Interviewer: The target is a DUF397 domain-containing protein from Streptomycetaceae, with this sequence: MTIANGIPSDEIAGVTWLKAQASLGAGECVEVASLPGGEVAVRNSRHPEGPALIFTKAELRAFLEGAKSSEFDGIAA

The starting binder is an antibody Fv, numbered sequentially along each chain: VH: EVQLVQSGAEVKKPGSSVKVSCKASGYSIEGSAVHWVRQAPGQSLEWIGYILPYNGETDYNQKFKNRATLTVDNPTNTAYMELSSLRSEDTAFYYCVNFYDDDLYWGQGTLVTVSS VL: DIQLTQSPSTLSASVGDRVTITCRASESISRLGINFLTWFQQKPGKAPKLLMYAADTLQSGVPSRFSGSGSGTEFTLTISSLQPDDFATYYCQQALNLRWSFGQGTKVEVK

A model of the two together, with the target as the first chain:
């Protein structure tokens, strides 16, 4: 199956969606999954049948480093 | 039904090891950390450590770092906690805890008794 | 690691009383507007039950007489009118960076 940006999340077979425990405080949350081809899928857990965004591992790594460095905190405030 | 079912009670001698299993039913254990917690009779709760099932990464309370080993067998949906070099002070109920669907699920507890 | 200290250790109360339990953390457990503080209720012979998370949010099915407040290093759990089912031991727990710590517990017992 071809996995491209905008694919319905429930059509991505054979993946485990990961959710941070901090989600208890935030309600529904961002979920991430590793894809067989080495890319990463991201979805909104409130819409498990909704579209997923597909990123390279390098893109996700850069986002995670920015988050750890507090570059995006102002958006969540 | 969503639940965590642990292995049965154990009686062990000092210096031996114990391995407690924790099987998830009704959902995949892989989605979030599995924590292990113990409670000696009449005492407070004590965190042992966690494992991330999807990649096997672990972290431990310093007190247990050289004696506890956490593992997961994803095909059987089961987490394990092994504690070595047992002492009488290790007598406690041992619990697995997993976050799923906005709740923390606790296993029923496994009593480990360490005596001569 | 982050230490949690609860007070009081034991509390004697009657049905209908207002009960307040405090939990103090050795360093802040708040980050990005999230308070990484959880309250558990435990009755003898049973696993702990999740009562509140994020310091002030009730778990589904928990009666509204329970409420929580606080941020940073100081947190409270309040039972507005104690019921017979509320005699139990209460634990605060922090989960910052997935490294858990528990308070020593507060036993609420019949007066």
């Amino acid at each position: 199956m071809t996995i491209a940006n905008g694919i319905p999340s429930d059509e991505i077979a054979g993946v485990t969606w990961l959710k941070a425990q901090a989600s208890l405080g935030a309600g529904e949350c961002v979920e991430v999954a590793s894809l067989p081809g080495g890319e990463v899928a991201v979805r909104n857990s409130r819409h498990p049948e909704g579209p997923a965004l597909i990123f390279t591992k390098a893109e996700l790594r850069a986002f995670l480093e920015g988050a750890k460095s507090s570059e995006f905190d102002g958006i969540a405030a | 039904e969503v639940q965590l079912v642990q292995s049965g009670a154990e009686v062990k001698k000092p210096g031996s090891s114990v391995k407690v299993s924790c099987k998830a039913s009704g959902y995949s254990i892989e989605g979030s950390a599995v924590h292990w917690v113990r409670q000696a009779p009449g005492q407070s709760l004590e965190w042992i450590g966690y494992i991330l099932p999807y990649n096997g990464e672990t972290d431990y309370n310093q007190k247990f770092k050289n004696r506890a080993t956490l593992t997961v067998d994803n095909p059987t949906n089961t987490a394990y906690m092994e504690l070595s070099s047992l002492r009488s002070e290790d007598t406690a109920f041992y619990y697995c805890v997993n976050f799923y669907d906005d709740d923390l699920y606790w296993g029923q507890g496994t009593l480990v008794t360490v005596s001569s | 690691d982050i230490q949690l200290t609860q007070s009081p250790s034991t509390l004697s109360a009657s049905v209908g009383d207002r009960v307040t339990i405090t939990c103090r953390a050795s360093e802040s457990i708040s980050r990005l507007g999230i308070n990484f503080l959880t309250w558990f209720q435990q009755k003898p012979g049973k696993a702990p039950k999740l009562l509140m998370y994020a310091a002030d949010t009730l778990q589904s099915g928990v009666p509204s007489r329970f409420s929580g407040s606080g941020s940073g290093t100081e947190f409270t759990l309040t039972i507005s009118s104690l019921q017979p089912d509320d005699f139990a031991t209460y634990y605060c727990q922090q989960a910052l960076n997935l490294r858990w710590s528990f308070g020593q517990g507060t036993k609420v017992e019949v007066k």

Where does it sit?

Designer: Mainly on the target's loop from T16 to C29, with S45 and the helical D73 and A76 also in the site. All structures and outcomes here are computational estimates, and none has been measured.

Interviewer: What happens with heavy-chain E30M plus light-chain A95G and L98I?

Designer: The variant ranks worse and has no reliable pose. Originally, E30 hydrogen-bonds to target T16, while L98 packs against target Q21 and A95 grazes it. Methionine lacks glutamate's hydrogen-bonding oxygens, a possible cost, though any of the mutations could be responsible.

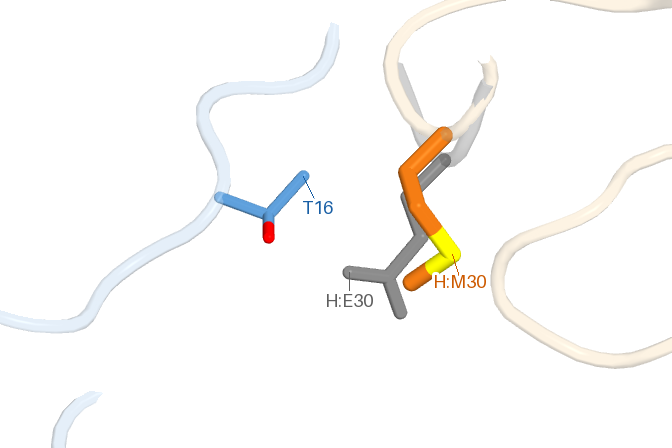
Heavy-chain E30M beside target T16, with the old side chain gray, the new one orange and target residues blue. Throughout, dashed lines are the polar contacts of just the one model drawn; some don't hold up in repeat predictions, and the text doesn't count them.

Interviewer: And heavy-chain L104Y with light-chain Y53Q?

Designer: Predicted binding is far weaker, and the placement is uncertain. L104 and Y53 both rest on target L24, with Y53 also covering G25. Enlarging the leucine while removing the aromatic ring may spoil a hydrophobic seat for L24.

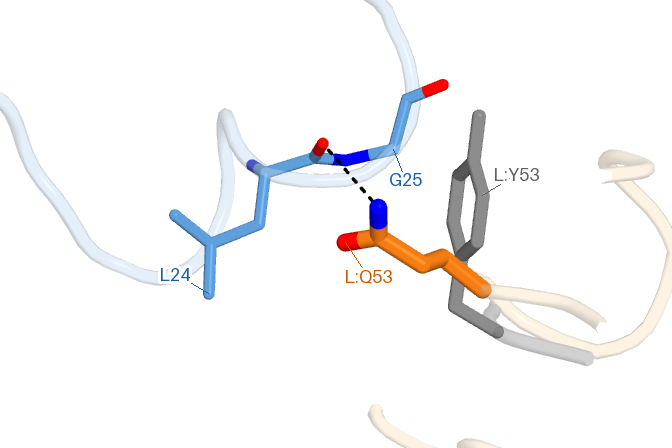
Light-chain Y53Q with target L24 and G25.

Interviewer: What about heavy-chain D102F and D103Y with light-chain T57N?

Designer: This variant ranks better and becomes the best design so far. In CDR-H3, D102 forms a salt bridge with target K19. F102 gives that up but packs against target K19, S23, G25, G27, E28 and C29, and its backbone hydrogen-bonds to that of G25. Glycines leave backbone exposed, which plausibly suits a flat ring. Position 103 only brushes target L24 either way, and 57 makes no lasting contact. F102 is the likeliest contributor, but it isn't isolated.

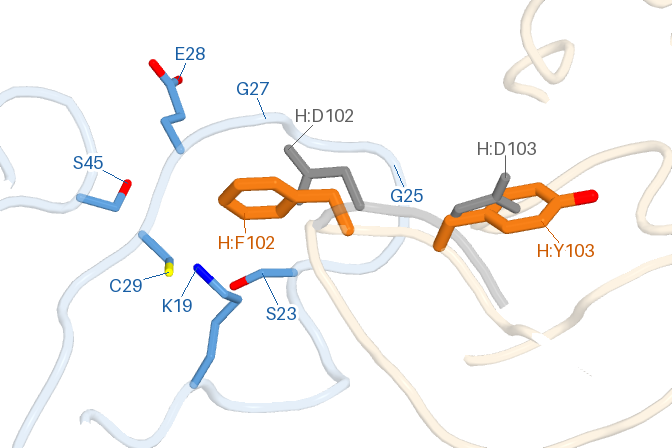
Heavy-chain D102F and D103Y with target K19, S23, G25 and G27 to C29.

Interviewer: How do heavy-chain S28T and S32G fare?

Designer: They are predicted to tighten binding, so both join the best design so far. The contacts don't explain it. Position 28 stays off the target, and 32 loses its slight touch on target K19. Heavy-chain G31 even loses its backbone hydrogen bond to K19, and heavy-chain F99 its packing on target S23.

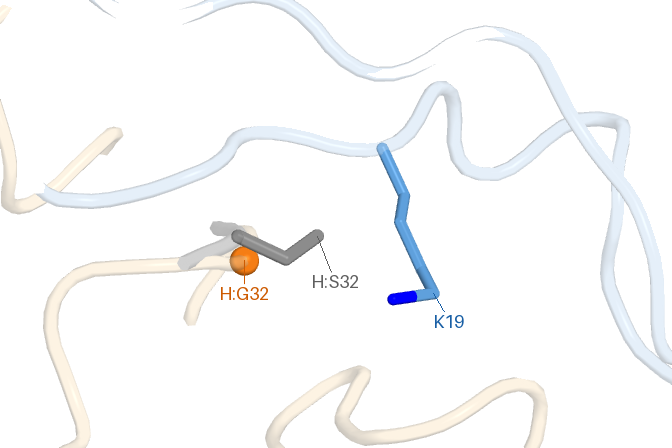
Heavy-chain S32G near target K19.

Interviewer: Take heavy-chain D101N and L104K with light-chain L98I.

Designer: That ranks far worse, with no dependable pose. L104K puts a charge where leucine meets the target's hydrophobic L24, which is probably costly. D101N also removes a negative charge at the edge of target K19, and L98I reshapes the contact with target Q21.

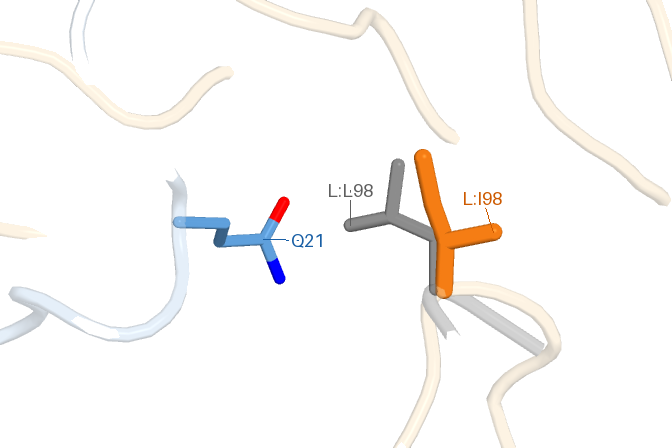
Light-chain L98I beside target Q21, with the variant laid onto the earlier design's pose.

Interviewer: What do heavy-chain E30S and F99S do?

Designer: The variant is predicted to bind far more weakly and cannot be placed with confidence. F99 lies against target K19, A20, Q21 and L24, so serine would probably leave a central gap. At 30, serine may be too short to reach target T16.

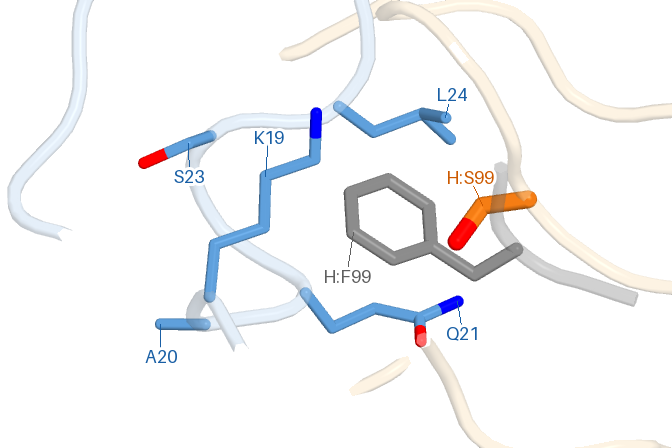
Heavy-chain F99S with target K19 to Q21, S23 and L24.

Interviewer: And heavy-chain G31N with D101W?

Designer: Its ranking is far worse, and its pose is unresolved. G31 skims target T16 through K19, and D101 only grazes K19. Both replacements add bulk near that stretch, where there may be little room.

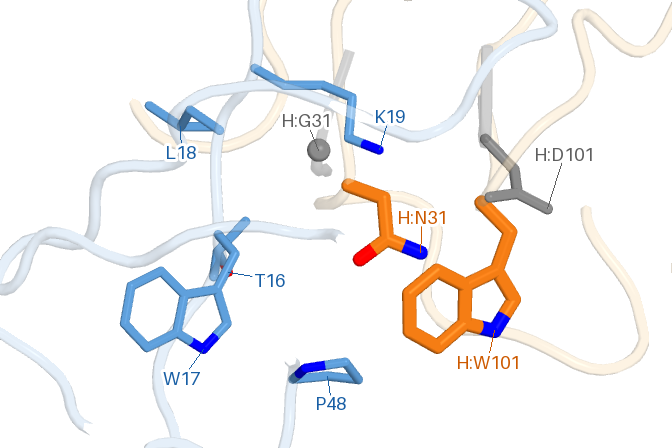
Heavy-chain G31N and D101W with target T16 to K19 and P48.

Interviewer: Suppose we make heavy-chain F102Y with light-chain L98N and W100Y?

Designer: It ranks worse. Y102 keeps the ring's contacts and adds hydrogen bonds to target S45 and the backbone of E28. N98 still packs on target Q21 and Y100 still brushes it, but light-chain L50 loses its packing on target L24. Extra hydrogen bonds don't guarantee a gain, since polar groups must shed water to form them. The cost could also lie in the light chain.

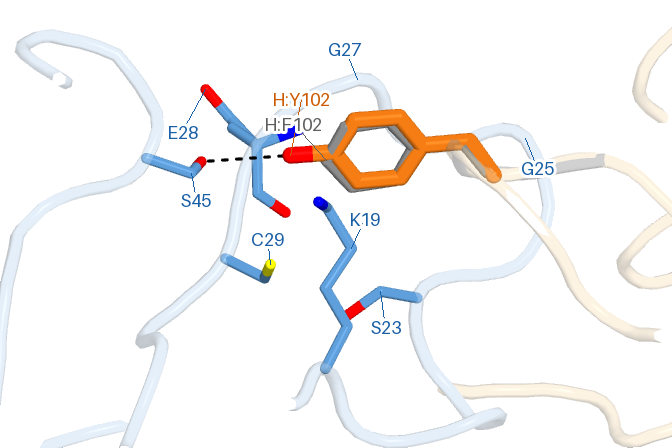
Heavy-chain F102Y with target K19, S23, G25, G27 to C29 and S45.

Interviewer: How about heavy-chain Y54F and light-chain L32I?

Designer: The ranking is essentially unchanged, and neither is kept. F54 retains the packing on target L18 and also reaches target S34, while I32 sits against target D73 as leucine does. The tyrosine hydroxyl appears dispensable.

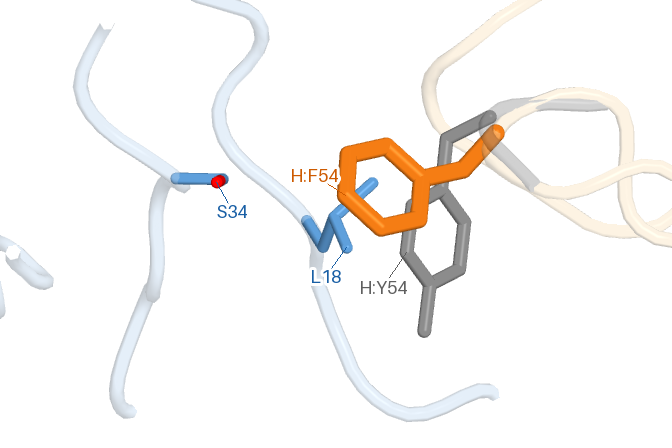
Heavy-chain Y54F with target L18 and S34.

Interviewer: What comes of heavy-chain E57V with light-chain I29L?

Designer: The pair is predicted to bind more tightly and is carried into the best design so far. Neither position contacts the target steadily, before or after. An indirect effect on loop shape or charge is possible, but the contacts offer no explanation.

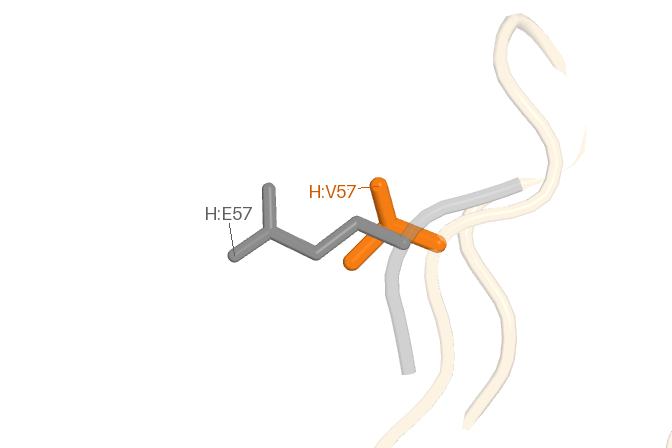
Heavy-chain E57V, with no target residue close enough to be drawn.

Interviewer: And heavy-chain F102L with light-chain Y53R?

Designer: That variant ranks far worse. L102 keeps target K19, S23 and G27 but loses E28, C29 and the backbone bond to G25. Y53, which in the best design so far also hydrogen-bonds to G25's backbone, gives way to an arginine that packs on target L24 and bonds to its backbone instead. Light-chain A54 and W100 gain packing on target G25 and Q21 respectively, apparently too little to replace the rings.

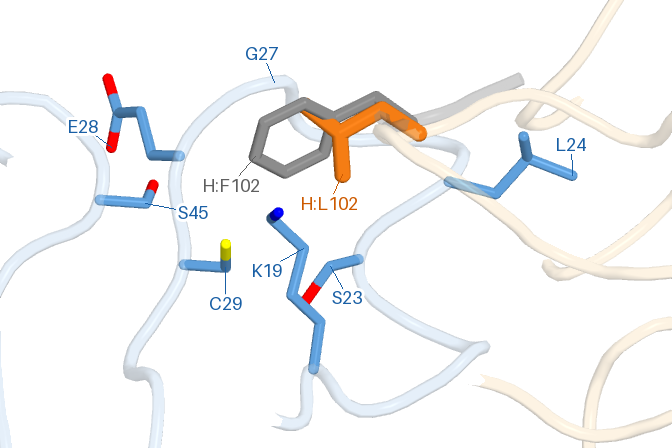
Heavy-chain F102L with target K19, S23, L24 and G27 to C29.

Interviewer: What about heavy-chain Y54W and L104F?

Designer: Binding is predicted to be far weaker. W54 still packs on target L18, and F104 touches target Q21 as well as L24. No lost contact accounts for it, though the larger rings may strain the fit.

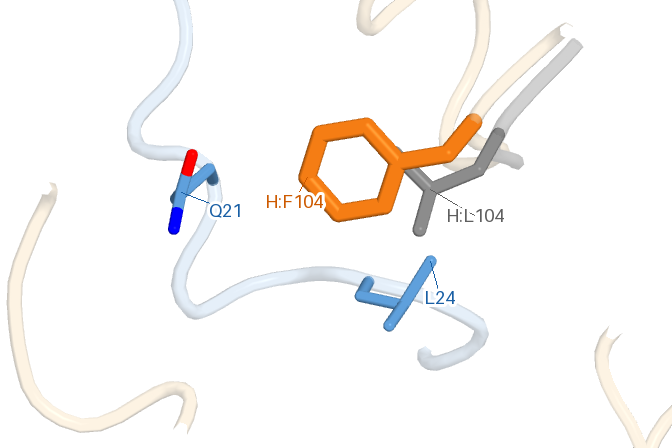
Heavy-chain L104F with target Q21 and L24.

Interviewer: How does heavy-chain Y103D do with light-chain Y53W?

Designer: It ranks far worse. W53 covers target L24, G25 and A26 but loses the hydrogen bond to G25's backbone, so ring area alone may not suffice. Position 103 still only grazes L24, yet reverting to aspartate undoes part of an earlier improved variant and could matter too.

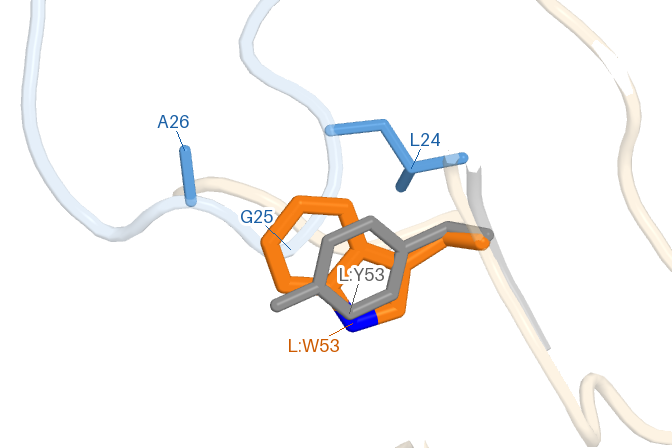
Light-chain Y53W with target L24, G25 and A26.

Interviewer: And heavy-chain E30D with light-chain L32K?

Designer: The prediction is for much weaker binding, which the contacts don't explain. D30 keeps the hydrogen bond and packing with target T16. K32 still packs against target D73, but the opposite charges form no salt bridge in the model.

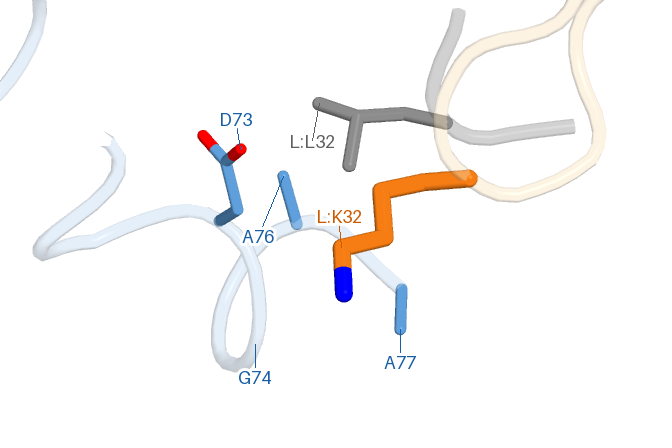
Light-chain L32K with target D73, G74, A76 and A77.

Interviewer: Consider heavy-chain F99N and Y103I.

Designer: Together they rank far worse, leaving no trustworthy pose. Asparagine is small and polar, and probably cannot replace F99's packing across target K19 to Q21 and L24. Y103 has little direct contact to lose, though it could support the binder's loop.

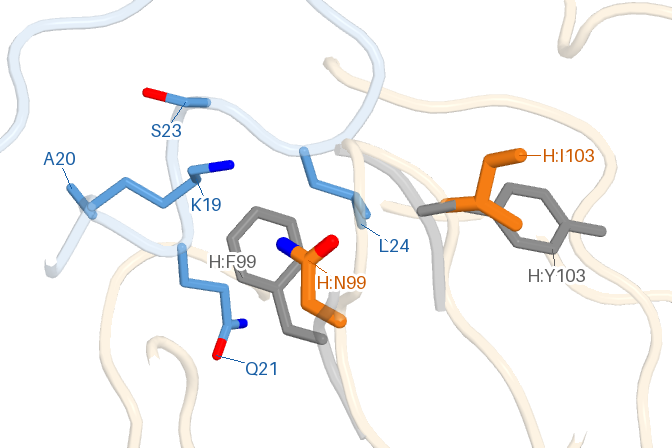
Heavy-chain F99N and Y103I with target K19 to Q21, S23 and L24.

Interviewer: What happens with heavy-chain F99Y and light-chain L98P?

Designer: This is predicted to bind far more weakly, in an uncertain orientation. Both original residues pack on target Q21. Tyrosine adds a hydroxyl that may not fit, while proline restricts the CDR-L3 backbone. Either could be the cause.

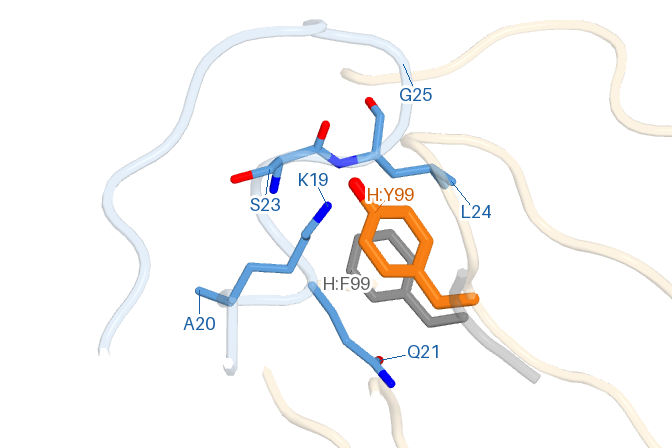
Heavy-chain F99Y with target K19 to Q21 and S23 to G25.

Interviewer: And heavy-chain Y54I, F99W and F102G?

Designer: The variant ranks far worse, and no clear pose emerges. Isoleucine replaces the ring on target L18, tryptophan enlarges the one on target Q21 and L24, and glycine removes the one along target G27 to C29. Their effects cannot be separated.

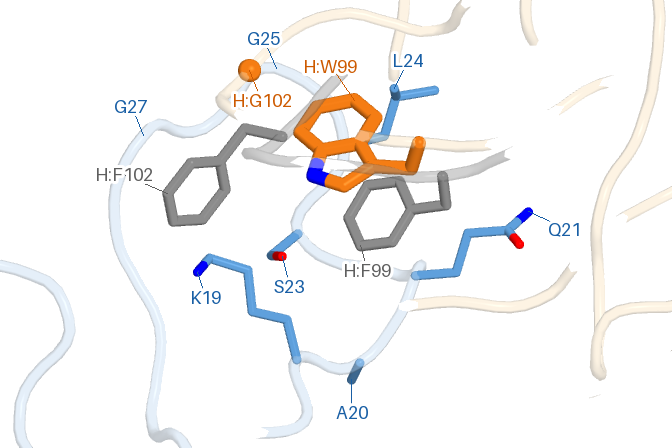
Heavy-chain F102G and F99W with target K19 to Q21, S23 to G25 and G27, with the variant laid onto the earlier design's pose.

Interviewer: What about heavy-chain F102M and L104Y with light-chain Y53N?

Designer: Far weaker binding is predicted, without a settled pose. Flexible methionine lacks F102's flat face for the target loop, and the other mutations alter residues holding target L24 and G25. All are plausible costs.

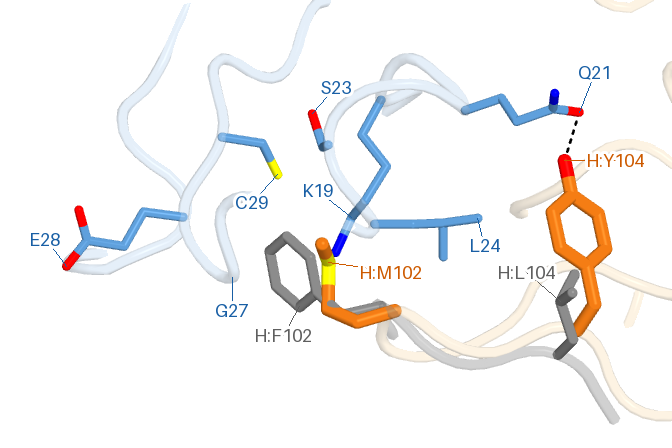
Heavy-chain F102M and L104Y with target K19, Q21, S23, L24 and G27 to C29.

Interviewer: Which design is best overall?

Designer: The one carrying heavy-chain S28T, S32G, E57V, D102F and D103Y, plus light-chain I29L and T57N. It ranks far better than the start, and its predicted interface is confident. Its sequence is: VH: EVQLVQSGAEVKKPGSSVKVSCKASGYTIEGGAVHWVRQAPGQSLEWIGYILPYNGVTDYNQKFKNRATLTVDNPTNTAYMELSSLRSEDTAFYYCVNFYDFYLYWGQGTLVTVSS VL: DIQLTQSPSTLSASVGDRVTITCRASESLSRLGINFLTWFQQKPGKAPKLLMYAADNLQSGVPSRFSGSGSGTEFTLTISSLQPDDFATYYCQQALNLRWSFGQGTKVEVK

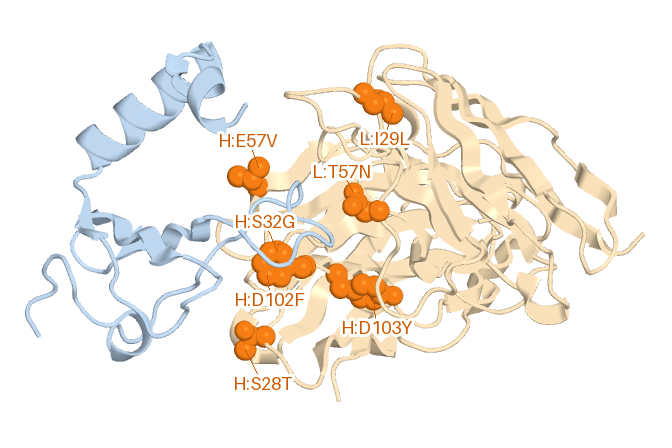
The whole final complex, target pale blue and binder pale orange, with side chains that differ from the start as orange spheres.

Interviewer: So what does this target want from a binder?

Designer: The predictions favor closely fitted aromatic and hydrophobic side chains around its loop. That means phenylalanine at heavy-chain 99, against target K19 to Q21 and L24, and at heavy-chain 102, reaching target G27 to C29. Target L24 is best served by heavy-chain L104 and light-chain Y53, which also hydrogen-bonds to target G25.

Around that core, heavy-chain E30 and H35 hydrogen-bond to target T16 and Q21, and heavy-chain 54 takes tyrosine or phenylalanine against target L18. Light-chain F36 packs on target A22, light-chain L98 on Q21, and leucine or isoleucine at light-chain 32 on D73.

The predictions disfavor resizing the core residues, adding charge beside target L24, and adding bulk at heavy-chain 31 and 101. Since every variant combines mutations, these preferences are inferences, and added contacts alone are a poor guide to them.